User: Which surface of the target, a knottin scorpion toxin-like domain-containing protein from Solanum, does this antibody Fv cover?

Target: MVIILMNTIAMTSTRVKAQQRCSETLKASDCTMAECQSECLQKHNGTGVCTGGNIGPLSCVCVYNC

Starting design: VH: EVQLVESGGGLVQPGGSLRLSCAASGLTISSYYMSWVRQAPGKGLEWVSVFDDGGNTNNADSVKGRFTISRDNSKNTLYLQMNSLRAEDTAVYYCARNSGGSSFAVWGQGTTVTVSS VL: DIQMTQSPSSLSASVGDRVTITCRASQSEFLLLNWYQQKPGKAPKLLIYALGRLESGVPSRFSGSGSGTDFTLTISSLQPEDFAIYYCQEYDLDSGMYTFGPGTKVDIK

Here is the predicted structure of the unmutated complex.
């Protein structure tokens, strides 16, 4: 007895929508990379970095998908 | 006022060496990541080398083994030692202060290096 | 490792136009995107850091945003002083490497 299995896979193209990027300042000064990365990970599952412009102290900026 | 002033550019033959200097005023270079960024004539920007605030360095692959970034904190001056120069190293070389590790927030006026026979 | 493209490579626009420049990264993880303006014979100038944060003294008509691997610089109403070349730049925290896009030239129409 021969069983013929026909497997029809519906080939739908699912395009994953690109996620918007957001940023938040988690700490305005006295930034350390370890603290910034940990807080950003916990709060937003994002990437934290100590950064700033040409003026002022380094702040913890959290970049994340929102 | 914060100012970065590059010097030491010039004409040099392939295989030659040159040392660039970047004198800083209005900031203490040992407190910042400091970088060299270059621009070939009519071309875009290319990062070359960085000296971080912990004394570590990193180089672009195109210059690894040939260029050495260094600093003298007592003179508040950044250096780029360039050895085994090639025609493709011809560019304006900018000194830049990074902001943290990520951006180039302050730039000098640039110094021109021409590598030609 | 990370490749950056920019589109368009050049554009012509009139004063008052809305201008959009797109930078695309080959990957999106740990991406800290910055934007620079460069005028002929001058050093580059930081416009935007950490995605959308304006540098001191940069007019509010400039904005930055990102979605997926696409990052956008927008000038809401182009001014005469905005005709320049614009570069995006990423920083890879893992490798400690910096990569610029090839630039977008904005010219007078």
């Amino acid at each position: 007895m021969v069983i013929i299995l026909m497997n029809t896979i519906a080939m739908t193209s699912t395009r994953v929508k690109a996620q918007q990027r957001c940023s938040e300042t988690l700490k305005a000064s006295d930034c350390t990379m370890a603290e910034c990365q940990s807080e950003c990970l916990q709060k937003h599952n994002g990437t934290g970095v100590c950064t700033g412009g040409n003026i002022g102290p380094l702040s913890c900026v959290c970049v994340y998908n929102c | 006022e914060v100012q970065l002033v590059e010097s030491g550019g010039g004409l040099v033959q392939p295989g030659g060496s040159l040392r660039l200097s970047c004198a800083a005023s209005g900031l203490t270079i040992s407190s910042y990541y400091m970088s060299w960024v270059r621009q070939a004539p009519g071309k875009g920007l290319e990062w070359v080398s960085v000296f971080d605030d912990g004394g570590n360095t990193n180089n672009a692959d195109s210059v690894k083994g040939r260029f050495t970034i260094s600093r003298d904190n007592s003179k508040n001056t950044l250096y780029l030692q360039m050895n085994s120069l090639r025609a493709e190293d011809t560019a304006v070389y900018y000194c830049a202060r990074n902001s943290g590790g990520s951006s180039f927030a302050v730039w000098g006026q640039g110094t021109t290096v021409t590598v030609s026979s | 490792d990370i490749q950056m493209t920019q589109s368009p490579s050049s554009l012509s626009a009139s004063v008052g136009d809305r201008v959009t420049i797109t930078c695309r990264a080959s990957q999106s993880e740990f991406l800290l995107l910055n934007w620079y303006q460069q005028k002929p014979g001058k050093a580059p100038k930081l416009l935007i850091y950490a995605l959308g944060r304006l540098e001191s003294g940069v007019p509010s008509r400039f904005s930055g945003s990102g979605s997926g691997t696409d990052f956008t610089l927008t000038i809401s109403s182009l001014q005469p002083e905005d005709f320049a070349i614009y570069y995006c730049q990423e920083y890879d925290l893992d490798s400690g490497m910096y990569t610029f896009g090839p630039g977008t030239k904005v010219d007078i129409k």

Advisor: It covers a face of strands, including target Arg21, Thr47, Val49, Thr51 and Val61, and the adjoining Gly52–Gly53–Asn54 loop. Numbering is sequential along each chain, with antibody residues marked heavy or light. All structures and outcomes here are model predictions, untested by experiment. Each variant is compared with the template, the best design so far.

User: Heavy Arg97 hydrogen-bonds to the target's Gly53 backbone, and light Ala50 packs against target Val61. Would heavy Arg97Thr with light Ala50Tyr be a gain or a loss?

Advisor: A predicted loss, with no reliable pose. Threonine may lack the reach, or tyrosine may crowd the strands.

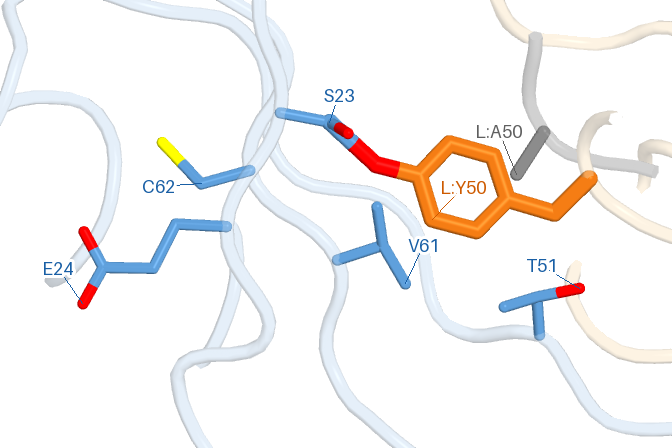
Light Ala50Tyr near target Thr51 and Val61, with the old side chain gray, the new one orange and target residues blue. Here and below, any dashes link polar atoms that lie close in one sampled model; the description keeps to bonds found in a majority of the models.

User: Heavy Ser103 grazes target Thr51 and Gly52. Determine whether binding rises after heavy Ser103Tyr plus heavy Arg97Asn, at the residue bonded to Gly53.

Advisor: No, predicted binding falls, and the pose is uncertain. Either shortening arginine or adding a ring beside the loop could be responsible.

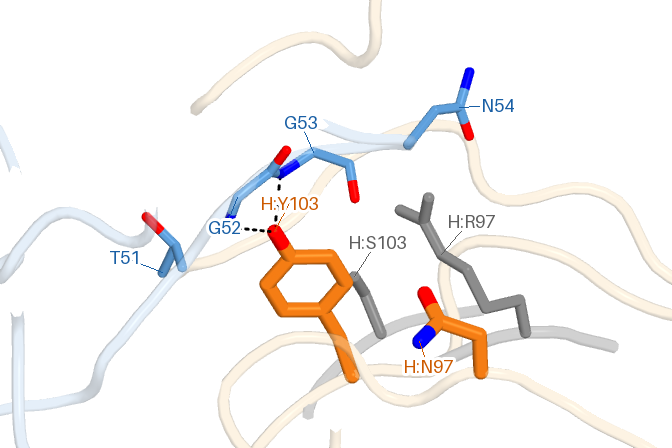
Heavy Ser103Tyr and Arg97Asn beside target Thr51 through Asn54.

User: Light Leu32 rests on target Val49, and light Tyr49, a framework residue, on target Thr51, Gly52 and Gly53. Does light Leu32Ile with Tyr49Arg at least match the template?

Advisor: No, it falls far short in the prediction, without a dependable pose. Flexible, charged arginine may replace a flat ring poorly, though isoleucine could contribute too.

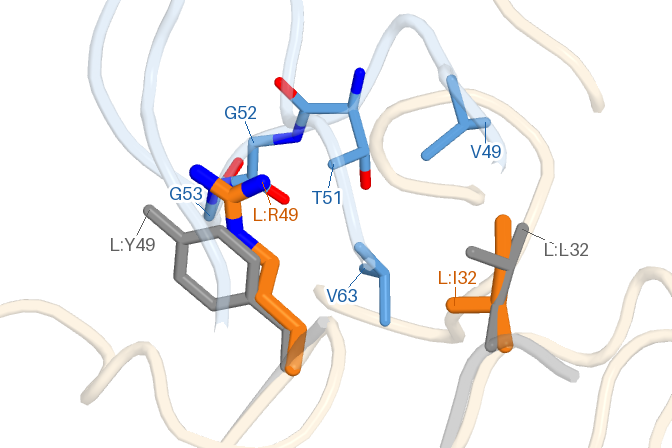
Light Tyr49Arg and Leu32Ile, laid onto the template's pose, near target Val49, Thr51 and Gly53.

User: True or false: light Tyr49His alone, changing that ring over target Thr51 through Gly53, weakens binding.

Advisor: Probably true, the model suggests. Histidine packs against and hydrogen-bonds to Thr51 but leaves the glycines, and light Glu55 stops packing on target Asn54. The smaller ring seems to cover too little.

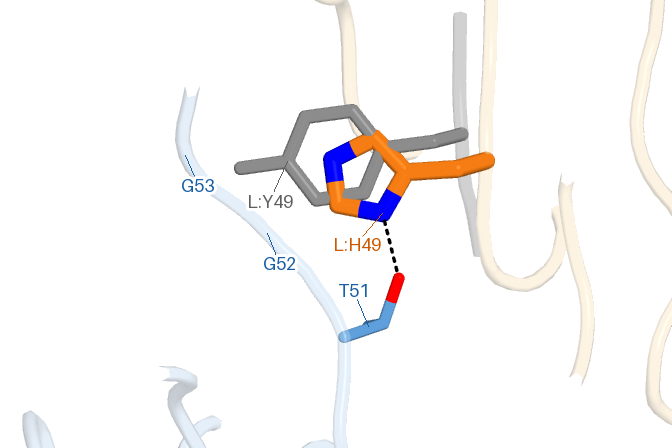
Light Tyr49His beside target Thr51, Gly52 and Gly53.

User: Heavy Ser99 hydrogen-bonds to target Thr51 and Gly52, and heavy Val106 leans on target Asn54. Do heavy Ser99Phe and Val106Ile make a stronger partner?

Advisor: No, a weaker one by prediction, with no clear placement. Phenylalanine adds bulk and removes a hydroxyl, a plausible cause that this pair cannot isolate.

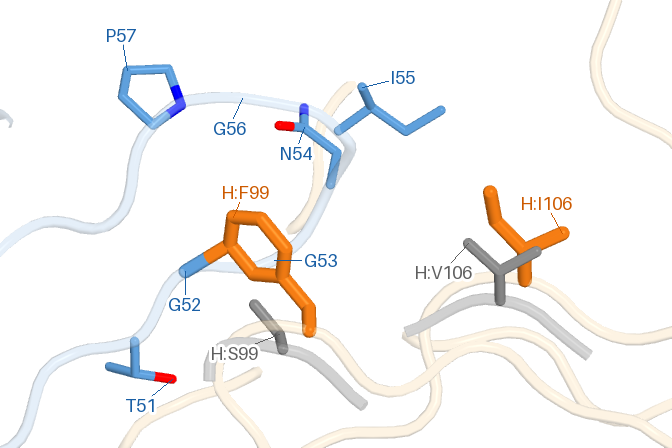
Heavy Ser99Phe and Val106Ile along target Thr51 through Pro57.

User: Which way does affinity move with heavy Arg97Phe and Ser103Phe, replacing the Gly53 bond and the slight contact with target Thr51 and Gly52?

Advisor: Downward, as modelled, and the pose is unresolved. Neither ring can hydrogen-bond to the loop's backbone, which may matter.

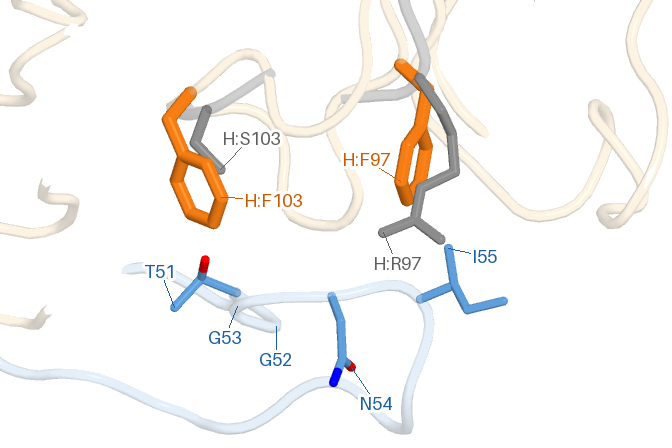
Heavy Arg97Phe and Ser103Phe beside target Thr51 through Ile55.

User: Light Leu93 brushes target Met33, Gln37 and Thr47. Is light Leu93Pro with heavy Arg97Lys, again at the Gly53 contact, a gain or a loss?

Advisor: Neither: predicted binding is similar, so the template stays. Lysine bonds to the target's Asn54 backbone, and proline packs on target Val49. A long, positive donor apparently preserves arginine's role.

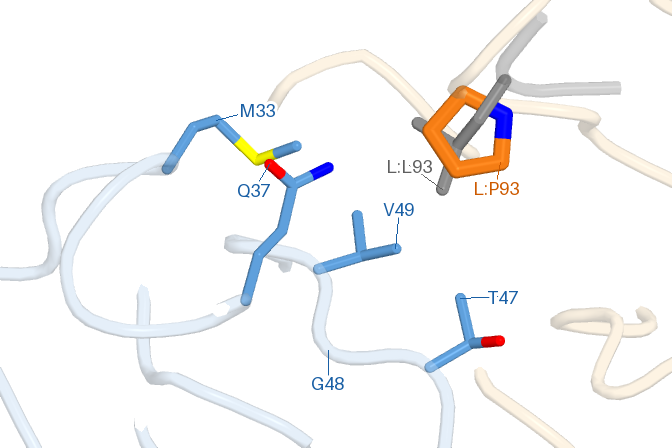
Light Leu93Pro near target Met33, Thr47 and Val49.

User: Determine whether binding rises when light Tyr49Thr replaces the ring on target Thr51 through Gly53.

Advisor: No, it is predicted to fall, with no trustworthy pose. Threonine is probably too short to cover the glycines.

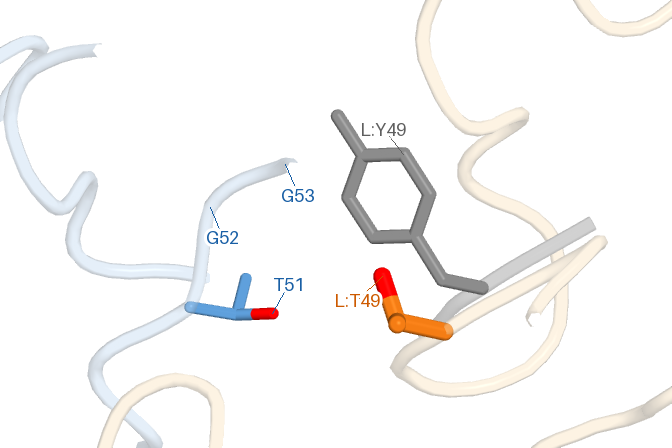
Light Tyr49Thr by target Thr51, Gly52 and Gly53.

User: Heavy Gly101 grazes target Cys50, and heavy Ser102 hydrogen-bonds to target Thr51. Does heavy Gly101Ala with Ser102Thr reach the template's level?

Advisor: Yes, and surpasses it in the prediction, becoming the template. Threonine keeps the bond and adds packing on target Val49, while alanine still only grazes Cys50. Light Phe30 gains target Tyr64, and light Leu93 gains Val49. The extra methyl groups may fill space and steady CDR-H3, though their shares are unknown.

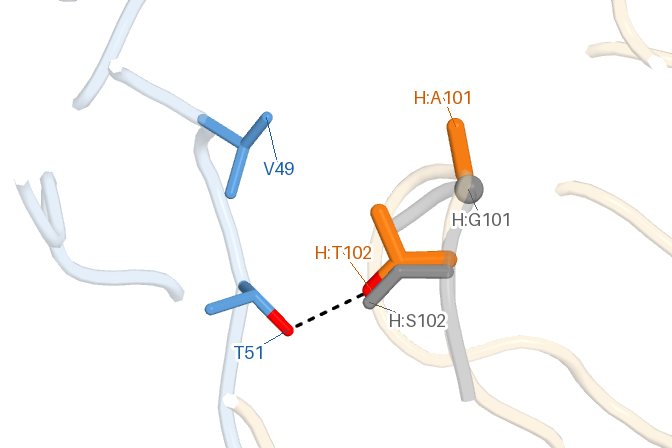
Heavy Ser102Thr and Gly101Ala near target Val49 and Thr51.

User: Heavy Ser99 now bonds to the target's Gly52 backbone, and light Ser28 has no steady contact. True or false: heavy Ser99Glu with light Ser28Glu weakens binding.

Advisor: True, predicted binding is far weaker, and no pose is convincing. A carboxylate may sit badly against backbone carbonyls, but either glutamate could be the cause.

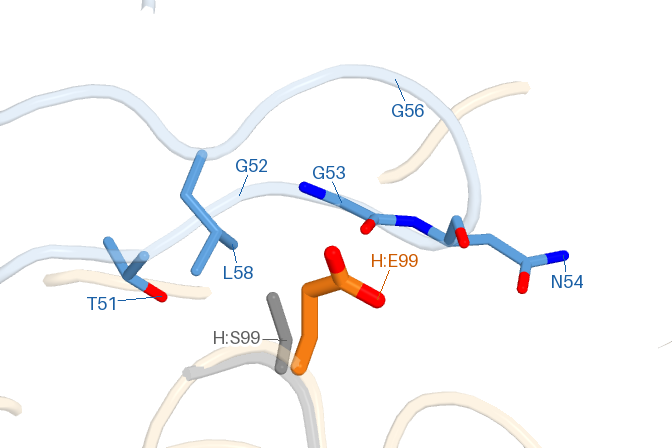
Heavy Ser99Glu near target Thr51 through Asn54.

User: Light Phe30 lies on target Gly46, Thr47, Tyr64 and Asn65. Does light Phe30Ser, with heavy Ser99Thr at the Gly52 bond, give a stronger partner?

Advisor: No, an equivalent one in the model, and the template stays. Threonine packs on target Gly52 and Gly53, while serine just brushes target Arg21. Heavy Arg97 and light Glu55 each lose a hydrogen bond, and heavy Thr102 leaves target Val49. The contacts do not explain why binding holds.

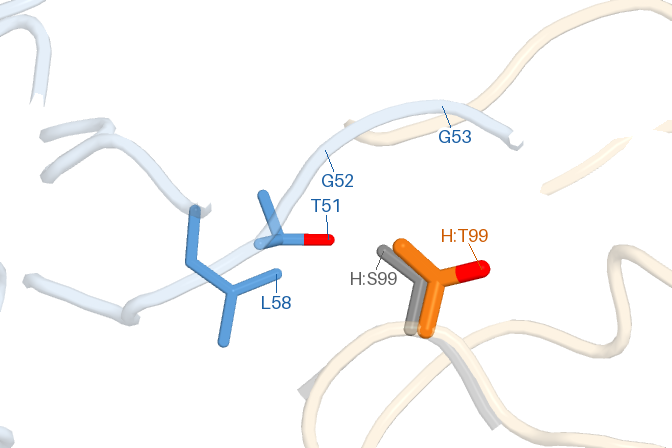
Heavy Ser99Thr near target Gly52 and Gly53.

User: Light Leu51 packs against target Arg21. Where does affinity go with light Leu51Asp?

Advisor: Upward, by prediction, and this becomes the template. Aspartate forms a salt bridge with Arg21, so complementary charge is the likely reason. Heavy Ser99 takes over the bond to target Gly53 from heavy Arg97, and heavy Ala101 bonds backbone to backbone with target Cys50. Light Leu32 leaves target Val49, and light Tyr49 leaves target Thr51.

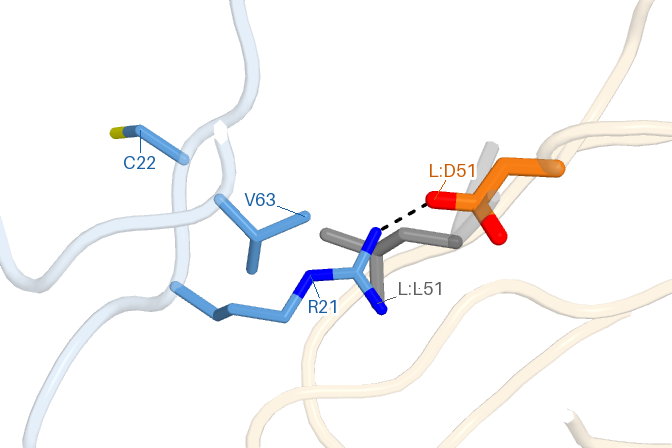
Light Leu51Asp beside target Arg21, Cys22 and Val63.

User: Light Leu93 now sits on target Thr47, Val49 and Val63. Is light Leu93Met a gain or a loss?

Advisor: Neither one, as computed, so leucine stays. Methionine keeps those contacts and adds target Gly48, suggesting that either hydrophobic side chain suits this patch.

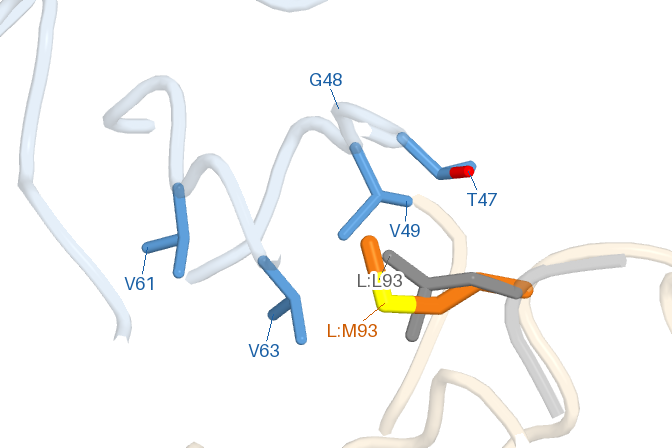
Light Leu93Met over target Thr47, Gly48, Val49 and Val63.

User: Light Gly52 makes no lasting target contact. Determine whether binding rises after light Gly52Asn.

Advisor: Yes, predicted binding rises, and this is the new template. Asparagine makes no lasting contact either, so the interface offers no explanation. It might influence the shape of CDR-L2.

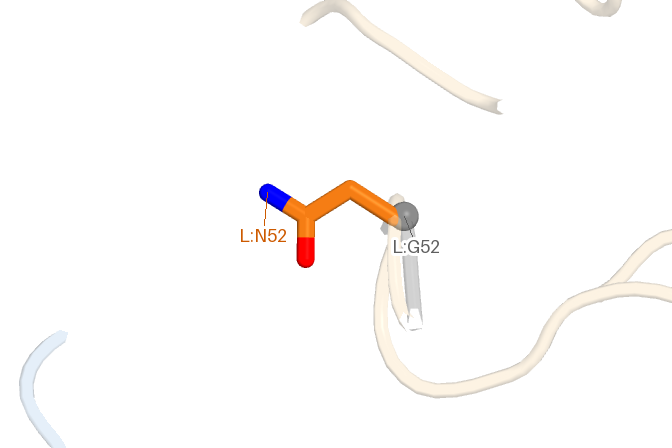
Light Gly52Asn, with no target residue close enough to draw.

User: Light Leu32 now packs against target Val61 and Val63. Is light Leu32Asn at least as good as the template?

Advisor: No, it is predicted to fall short. Asparagine loses steady contact, heavy Thr102 leaves target Val49, and light Phe30 leaves target Gly46 and Thr47. Heavy Tyr33 and Ala101 reach target Met33, and light Asp94 pairs with target Arg21, evidently without compensating. A polar amide probably suits the valines poorly.

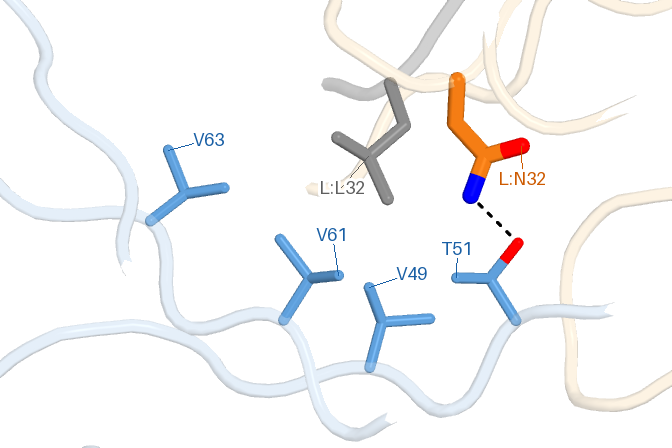
Light Leu32Asn near target Val49, Val61 and Val63.

User: Heavy Val106 now only skims target Asn54. True or false: heavy Val106Leu weakens binding.

Advisor: False; predicted binding hardly shifts, and valine stays. Leucine also skims Asn54, so the position seems peripheral.

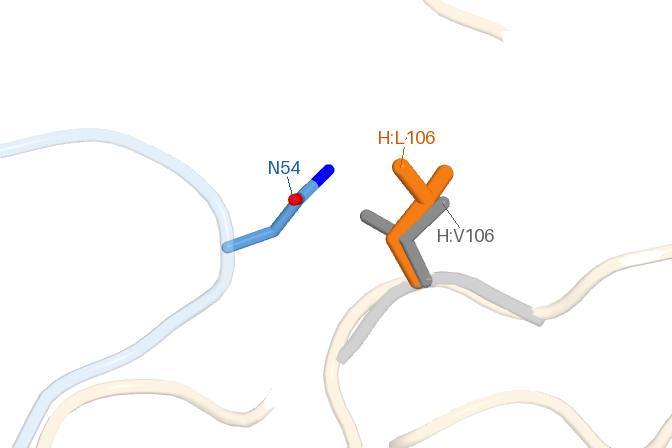
Heavy Val106Leu beside target Asn54.

User: On this template, light Tyr49 covers target Gly52 and Gly53. Does light Tyr49Thr make a stronger partner here?

Advisor: No, a far weaker one in the prediction. Threonine scarcely reaches Gly52, heavy Arg97 and light Glu55 lose contacts with target Asn54, and light Phe30 leaves target Arg21. Light Leu31, Asp51 and Phe71 gain contacts with Arg21, but these apparently cannot replace the hold on the loop.

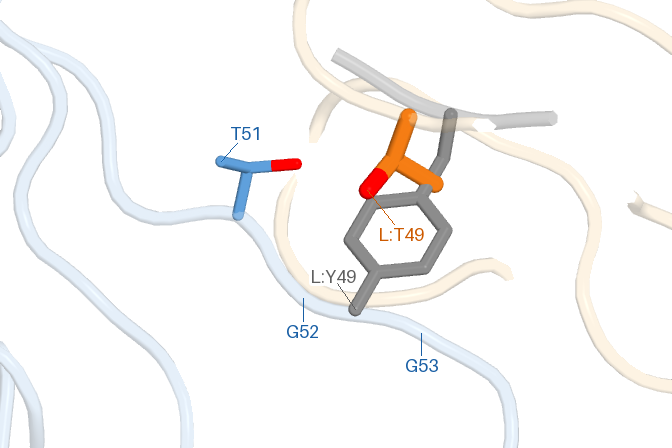
Light Tyr49Thr near target Thr51, Gly52 and Gly53.

User: Which design comes out best?

Advisor: The one carrying heavy Gly101Ala and Ser102Thr with light Leu51Asp and Gly52Asn. It is predicted to bind far better than the start, with a confidently modelled interface.

Its sequence: VH: EVQLVESGGGLVQPGGSLRLSCAASGLTISSYYMSWVRQAPGKGLEWVSVFDDGGNTNNADSVKGRFTISRDNSKNTLYLQMNSLRAEDTAVYYCARNSGATSFAVWGQGTTVTVSS VL: DIQMTQSPSSLSASVGDRVTITCRASQSEFLLLNWYQQKPGKAPKLLIYADNRLESGVPSRFSGSGSGTDFTLTISSLQPEDFAIYYCQEYDLDSGMYTFGPGTKVDIK

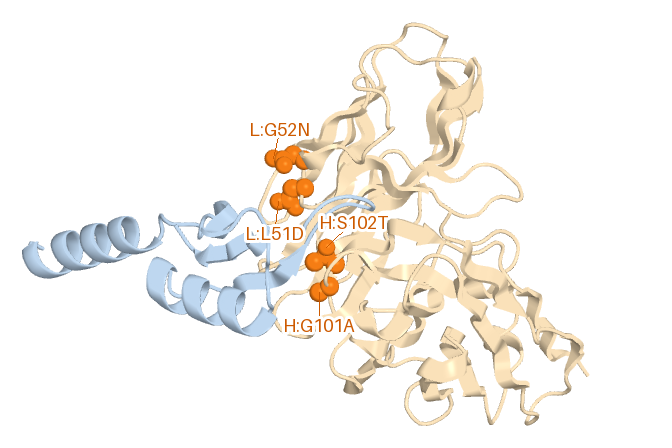
The whole final complex, with the target pale blue, the binder pale orange and side chains that differ from the start as orange spheres.

User: What does this target want from a binder?

Advisor: At the target's Gly52–Asn54 loop, the predictions favor tyrosine at light 49 over the glycines, a long positive donor at heavy 97 and small hydroxyl residues at heavy 99 and 103. Light Glu55 also holds Asn54.

On the strands, they favor heavy Ala101 and Thr102 together along target Cys50, Val49 and Thr51, leucine at light 32 against target Val61 and Val63, and leucine or methionine at light 93. Aspartate is favored at light 51 near target Arg21, although its salt bridge does not persist in the final model, and so is asparagine at light 52, for unclear reasons.

They argue against shrinking light Tyr49 or making light Leu32 polar. Aromatic rings at heavy 97, 99 or 103 and glutamate at heavy 99 also look unfavorable, though each appears only alongside another mutation.